Mutating a minibinder against ribonuclease VapC

The target is ribonuclease VapC from Acidobacteriota.

Target sequence: MTVERALSFVDTNVLVYAFDRSNSPKKQVAQRLMNELMEEDRLRVSTQVLQELFVTLTRKVSQRCSSEEALAVLEDLTAWPLMVVADAAIRSAVRLADQAELSFWDALVVVAAARSGAAVLYTEDLNDGQEILGVRISNPFAG

Starting binder: GYTEEELEEIIKELAMEHFEAAVEFMDLIAEAEEDGVDLEEEIKAAFKEMKSLFAEIQEAQAQL

The two are predicted to dock like this:
């Protein structure tokens, strides 16, 4: 299995660019990435990603939605395999954060990606190209 | 009826259509706020399209 066909987890900080009104390079990259992963049935997300997306859509000044609107925007993401972040993932994130000297929130994203079966985690955070828990960190905006 | 594989393909296509509708909806919201343009009817139509596509996804999922 090559990285190009690997199951891939998309972090909130990448996903939100797909909904940016500006026709920026990051928006275009995020949209192409999402379309590729969806078309190839490779997209993975978690309940944390959906929760953070909801907060972003309802609380950011420049892109505020009502609760009903934000829910409507994110609803199709639940049609893809959804990693539910529960107590086991939290325990694993605590251990990873200590071992790898990550913030708890960064560790939780990596754990969710690994537990979803993803080989790639798309995120602006963490070190591009690093491998943690068998998951390669990739910043789709780098380069 | 549809096979499980056919239903999964239908759901994938609907989810991709929904994602594009969600992008369009957010673009309309941003344009109305940034440019001060009255896009109320367009926004309502995009919102209804998202809801309709999601209902179709749920109907297909219920057949799995």
């Amino acid at each position: 299995m090559t990285v190009e066909r690997a199951l891939s987890f998309v972090d909130t900080n990448v996903l939100v660019y797909a909904f940016d009104r500006s026709n920026s390079p990051k928006k275009q990259v995020a949209q192409r990435l999402m379309n590729e992963l969806m078309e190839e049935d490779r997209l993975r997300v978690s309940t944390q990603v959906l929760q953070e997306l909801f907060v972003t859509l309802t609380r950011k000044v420049s892109q505020r939605c009502s609760s009903e609107e934000a829910l409507a925007v994110l609803e199709d993401l639940t049609a893809w395999p959804l990693m539910v972040v529960a107590d086991a993932a939290i325990r694993s994130a605590v251990r990873l954060a200590d071992q790898a000297e990550l913030s708890f929130w960064d560790a939780l994203v990596v754990v969710a990606a690994a537990r979803s079966g993803a080989a790639v985690l798309y995120t602006e955070d963490l070190n591009d190209g690093q491998e943690i828990l068998g998951v390669r960190i990739s910043n789709p905006f780098a380069g | 009826g549809y096979t499980e594989e056919e239903l999964e393909e239908i759901i994938k296509e609907l989810a991709m259509e929904h994602f594009e509708a969600a992008v369009e909806f957010m673009d309309l919201i941003a344009e109305a706020e940034e440019d001060g343009v009255d896009l109320e009817e367009e926004i309502k139509a995009a919102f209804k399209e998202m809801k309709s596509l999601f209902a179709e996804i749920q109907e297909a999922q219920a057949q799995l």

Every structure and outcome here comes from computational prediction, with no binding measured in the lab.

1. Q: Both in the binder's first helix, A22 touches the target's V73 and A30 its R21. What does A22M/A30T do?

A: The modelled interaction gets much weaker, with no reliable placement of the binder. Either larger side chain might crowd the interface, but there are no trustworthy contacts to check. The starting design stays.

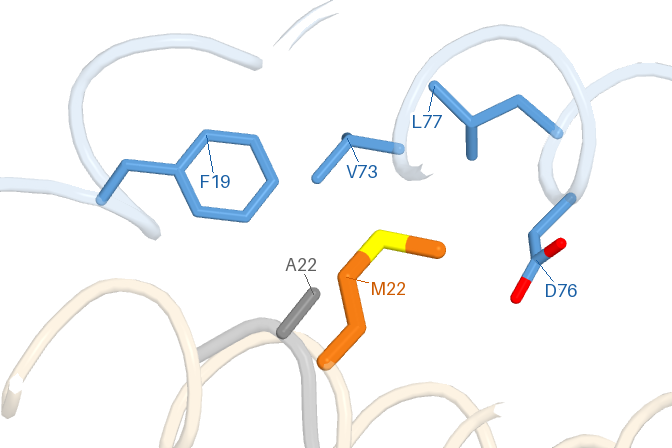
A22M near the target's F19, V73, D76 and L77, with the old side chain gray, the new one orange and target residues blue. The close-ups each come from a single predicted structure, whose polar contacts are dashed; the discussion ignores those that don't recur across predictions.

2. Q: Earlier in that helix, A15 rests against the target's W80, and M16 against its M38 and E39. How does A15H/M16T fare?

A: It weakens the modelled interaction greatly and is dropped. H15 reaches the target's D76 and W80, but T16 only grazes the surface, and the binder's K12 loses hold of target E39 and W80. Together, the mutations may unseat this end of the helix.

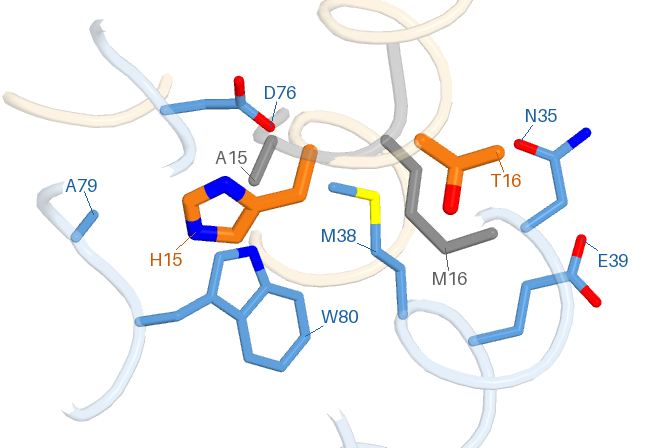
A15H/M16T with the target's N35, M38, E39, D76, A79 and W80.

3. Q: The binder's F19 lies among the target's A18, F19, M34 and M38, and its A22 meets target V73. What happens with F19E/A22M?

A: The predicted interaction is far weaker, and no dependable binding arrangement emerges. Putting a charge into a greasy patch is probably costly, though A22M could also be responsible. Neither is kept.

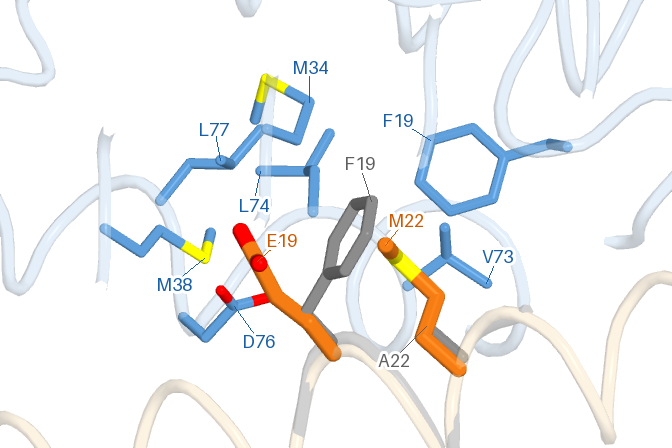
The F19E/A22M variant laid onto the earlier design's pose, with the target's F19, M34, M38, V73, D76 and L77.

4. Q: I29, in the first helix, has no consistent contact with the target. Does I29L matter?

A: The modelled interaction gets stronger, making this the best design so far. L29 touches Q63 in a target loop, and the binder's E33 gains a hydrogen bond to that residue's backbone. Leucine branches farther from the backbone than isoleucine and favors helices, which may help this stretch settle against the loop.

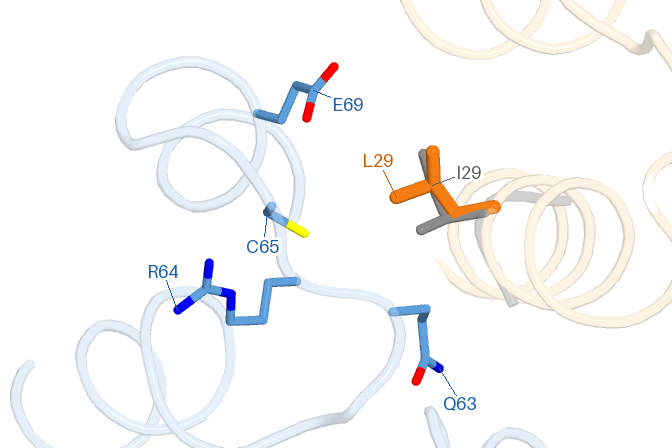
I29L with the target's Q63, R64, C65 and E69.

5. Q: K12 touches the target's M38, E39 and W80 and hydrogen bonds to the E39 backbone. F47, in the second helix, covers target E68, E69 and A72. What comes of K12Y/F47L?

A: A much weaker modelled interaction, so both are discarded. Y12 meets target D41 and W80, L47 retains only E69, and the binder's E33 loses its hydrogen bond to the loop. Removing a positive charge near acidic residues could hurt, as could giving up the broad ring at 47.

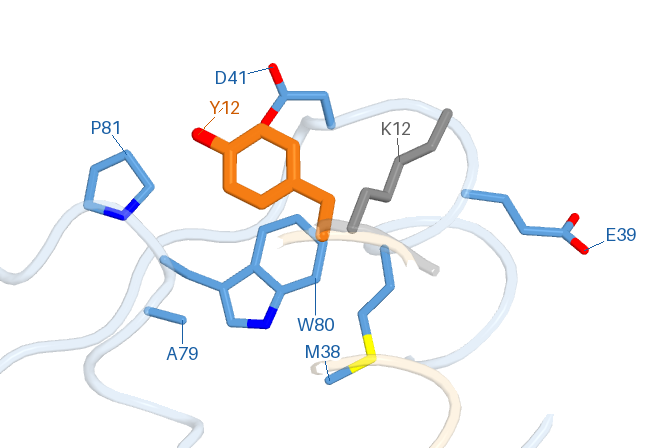
K12Y with the target's M38, E39, D41, A79 and W80.

6. Q: M16 contacts the target's M38 and E39, while E20, a helical turn away, has no regular partner. What is the effect of M16T/E20F?

A: The modelled interaction strengthens, and both mutations are carried forward. T16 keeps target M38, F20 lies against target Q31, M34 and N35, and the binder's K12 now forms a salt bridge with target D41. The ring plausibly covers surface that glutamate left unused, although neither mutation is tried alone. M16T also appeared in variant 2, so its company seems to matter.

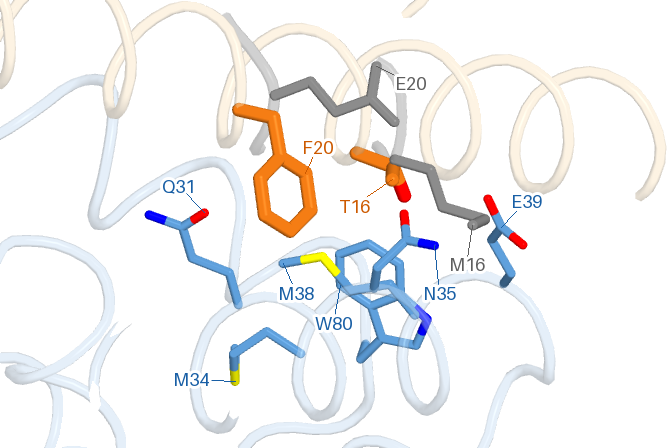
M16T/E20F with the target's Q31, M34, N35, M38, E39 and W80.

7. Q: In the best design so far, A22 only brushes the target's F19 and V73. What does A22M do by itself?

A: The modelled interaction gets weaker, and alanine stays. M22 reaches target E69 and V73, but the binder's F19, F25 and L29 lose touch with target D76, E69 and S62, respectively. Methionine may wedge its neighbors away, which could also have contributed in variants 1 and 3.

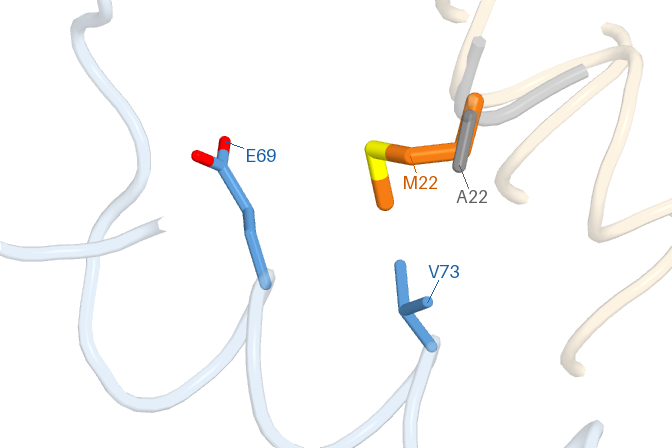
A22M with the target's E69 and V73.

8. Q: K12 pairs with the target's D41 and touches its A79 and W80, while L29 lies along target S62 and R64. How does K12E/L29Y turn out?

A: The predicted interaction is much weaker, with the binder's position left uncertain. Glutamate would be expected to repel target D41, and tyrosine may be too bulky for the loop. The variant cannot separate these possibilities and is set aside.

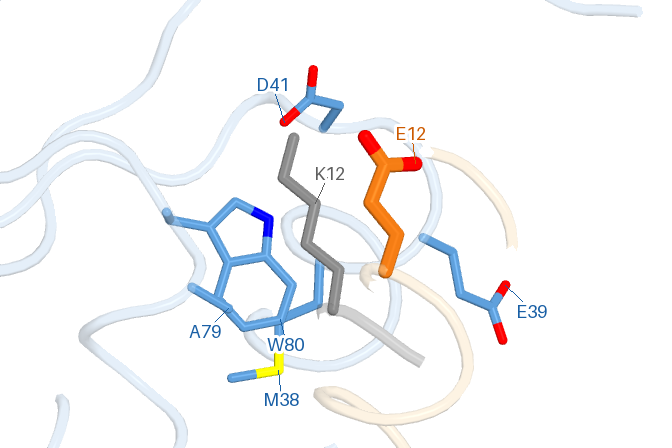
K12E with the target's M38, E39, D41, A79 and W80.

9. Q: F54, in the second helix, leans on the target's A72. What does F54Y change?

A: The modelled interaction is about the same, so F54 remains. Y54 keeps the contact and adds a hydrogen bond to target E75. An exposed hydrogen bond often earns little, because water could satisfy both partners anyway.

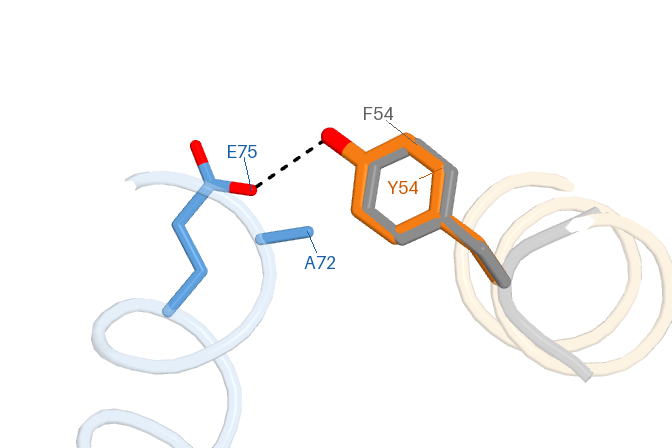
F54Y with the target's A72 and E75.

10. Q: F20 spans the target's Q31, M34 and N35, and F54 touches its A72. What about F20M/F54M?

A: This pair weakens the modelled interaction and is not kept. M54 still meets target A72, but M20 holds only N35, and the binder's K51 loses its salt bridge with target E68. Reduced coverage at 20 is a plausible cause, though both rings go at once.

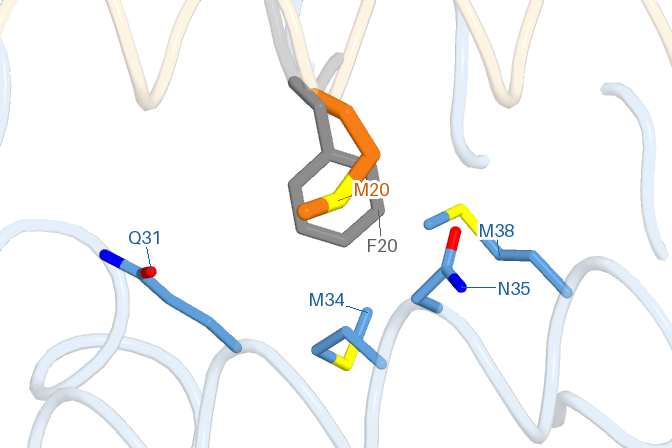
F20M with the target's Q31, M34, N35 and M38.

11. Q: In the first helix, V23 touches the target's F19 and F25 its E69. What follows from V23I/F25Y?

A: The modelled interaction becomes stronger, and this is now the best design so far. I23 extends to target A18 and Q31 as well as F19, Y25 hydrogen bonds to target E69, and the binder's E33 gains a hydrogen bond to the backbone of target R64. Both mutations preserve existing contacts while adding a little reach, which may explain their joint benefit.

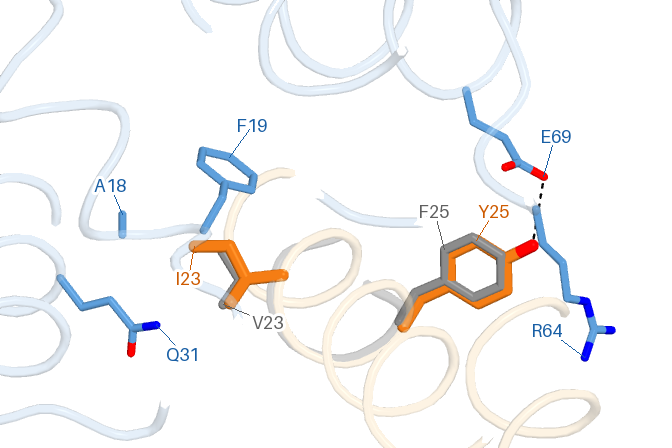
V23I/F25Y with the target's A18, F19, Q31, R64 and E69.

12. Q: F20 sits against the target's Q31, M34 and N35, and K51, in the second helix, forms a salt bridge with its E68. Where does F20Y/K51L lead?

A: To a far weaker modelled interaction, so neither is retained. Y20 hydrogen bonds to the backbone of target Q31 and N35 but leaves M34, and L51 finds no lasting partner. The hydroxyl may pull the ring from its nonpolar contact, and removing the lysine's charge may add to the cost.

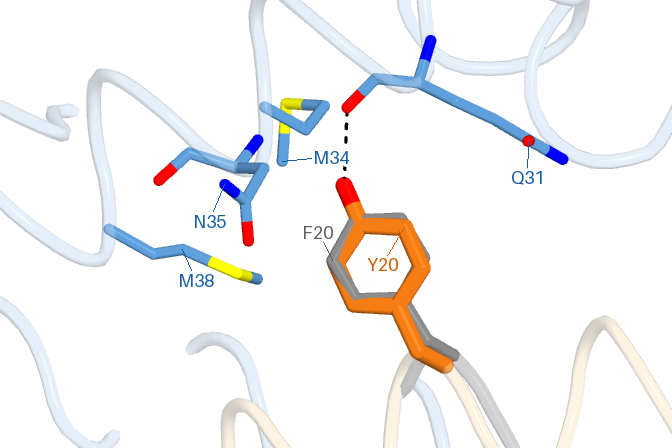
F20Y with the target's Q31, M34, N35 and M38.

13. Q: L29 touches the target's S62 and R64, and E40, in the second helix, makes a salt bridge with that arginine. How does L29V/E40A compare?

A: The modelled interaction hardly changes, and the best design so far stands. Neither new residue keeps steady contact, and the hydrogen bonds from binder Y25 to target E69 and binder E33 to target S62 disappear. These contacts seem dispensable at this stage, despite the earlier gain from I29L.

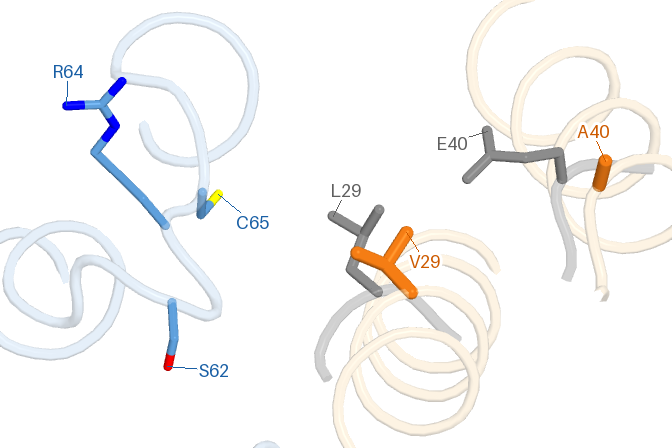
L29V/E40A with the target's S62, R64 and C65.

14. Q: A22 just skims the target's V73. What does A22S do?

A: It leaves the modelled interaction essentially level and is not adopted. S22 skims the same valine, suggesting that small size matters more than polarity here. The salt bridge from binder K51 to target E68 also vanishes, so its loss alone is unlikely to explain variant 12.

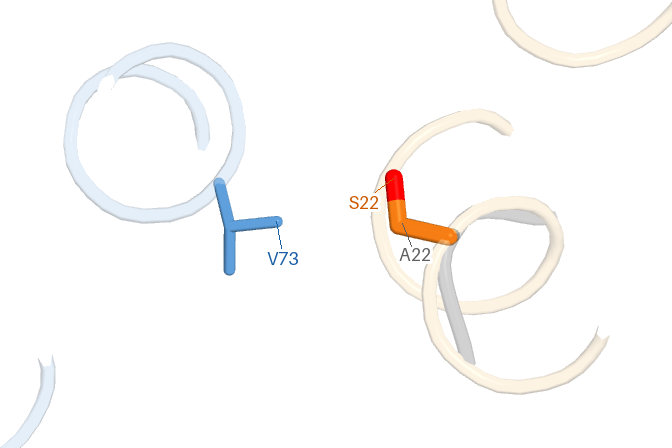
A22S with the target's V73.

15. Q: L29 rests on the target's S62 and R64. How does L29Q fare?

A: There is no clear shift in the modelled interaction, and leucine stays. Q29 only grazes target R64, while binder Y25 parts from target E69 and binder E33 loses its hydrogen bond to target S62. Position 29 may be exposed enough to accept a polar side chain.

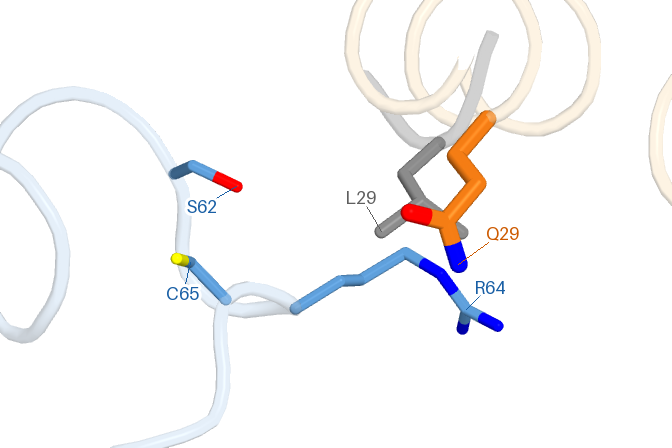
L29Q with the target's S62, R64 and C65.

16. Q: A15 contacts the target's D76 and W80, and E34, farther along the first helix, forms a salt bridge with its R21. What is the result of A15S/E34H?

A: The modelled interaction holds roughly steady, and neither mutation is taken up. S15 keeps alanine's contacts, and H34 lies against target R21 without a salt bridge. Serine is probably small enough to fit, and the charge pair appears optional.

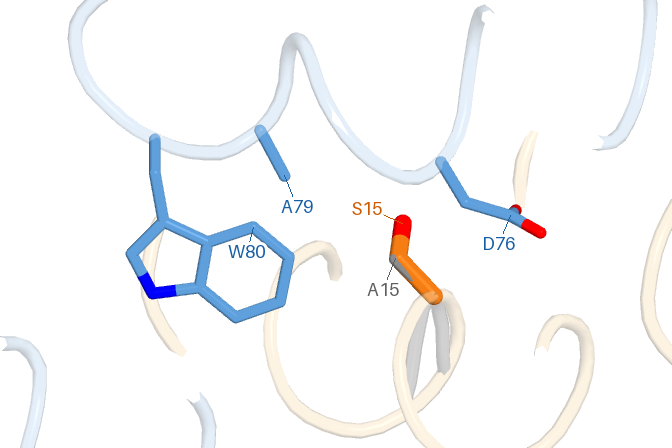
A15S with the target's D76, A79 and W80.

17. Q: T16 touches the target's M38, while H18 lies against its A72 and D76 and hydrogen bonds to the aspartate. What happens with T16V/H18T?

A: The modelled interaction weakens sharply, and the variant is dropped. V16 adds target E39 and W80, but T18 loses A72 and the hydrogen bond. The binder's A15 and F19 also leave target D76, and the latter leaves V73 too. Threonine may be too short to anchor this region, though valine's part is not tested separately.

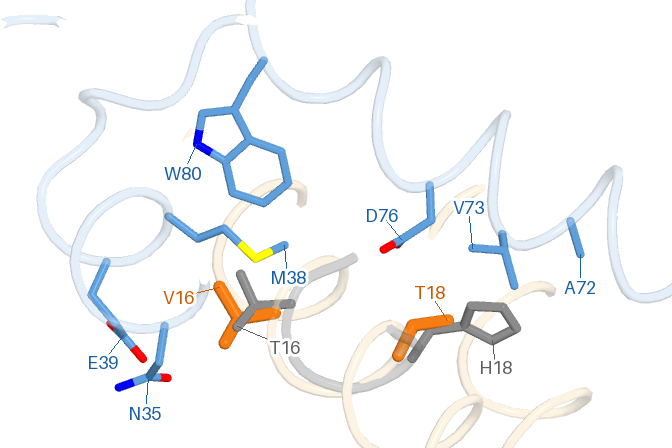
T16V/H18T with the target's M38, E39, A72, V73, D76 and W80.

18. Q: L29 touches the target's S62 and R64, and E33, a turn later, hydrogen bonds to target S62 and the backbone of Q63 and R64. What does L29Q/E33D do?

A: The modelled interaction is about as strong as before, so the best design so far is unchanged. Both new residues lose steady contact, and binder Y25 again lets go of target E69. Aspartate is probably too short to reach the loop, whose hydrogen bonds seem to contribute little.

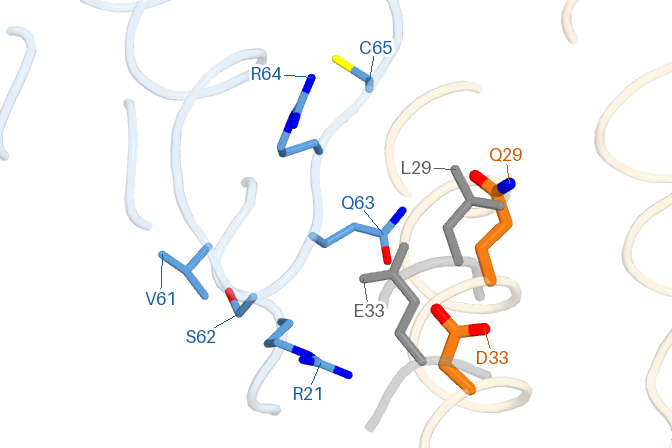
L29Q/E33D with the target's R21, V61, S62, Q63, R64 and C65.

The overall best is variant 11, which carries M16T/E20F/V23I/F25Y/I29L. Its modelled interaction is much stronger than the starting design's, and its interface is predicted with confidence.

Final binder: GYTEEELEEIIKELATEHFFAAIEYMDLLAEAEEDGVDLEEEIKAAFKEMKSLFAEIQEAQAQL

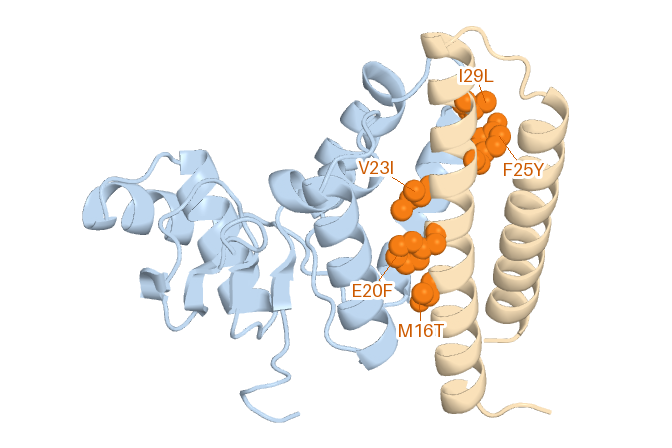
The final complex, with the target pale blue, the binder pale orange and side chains that differ from the start as orange spheres.

So what does this target want? The predictions favor a nonpolar face on the binder's first helix, where F19, F20, I23 and the unmutated M26 cover a surface including the target's A18, F19, M34, M38, L57 and V73. Beside that face, they favor lysine at binder position 12, near target D41, and histidine at 18, hydrogen bonded to target D76. Variants replacing binder K12, H18, F19 or F20 all have weaker modelled interactions, though each includes a second mutation.

Small side chains, alanine or serine, suit binder positions 15 and 22. Threonine at 16 and tyrosine at 25 each belong to a favored pair. Leucine at 29 helps early, but the finished design tolerates changes there and at 33, 34 and 40, and position 54 accepts either phenylalanine or tyrosine.

The predictions argue most directly against methionine at binder position 22, and more tentatively against negative charge at 12 or 19, histidine at 15, and losing the phenylalanines at 20 and 47. Overall, they favor a close fit at the center over extra polar contacts at the rim.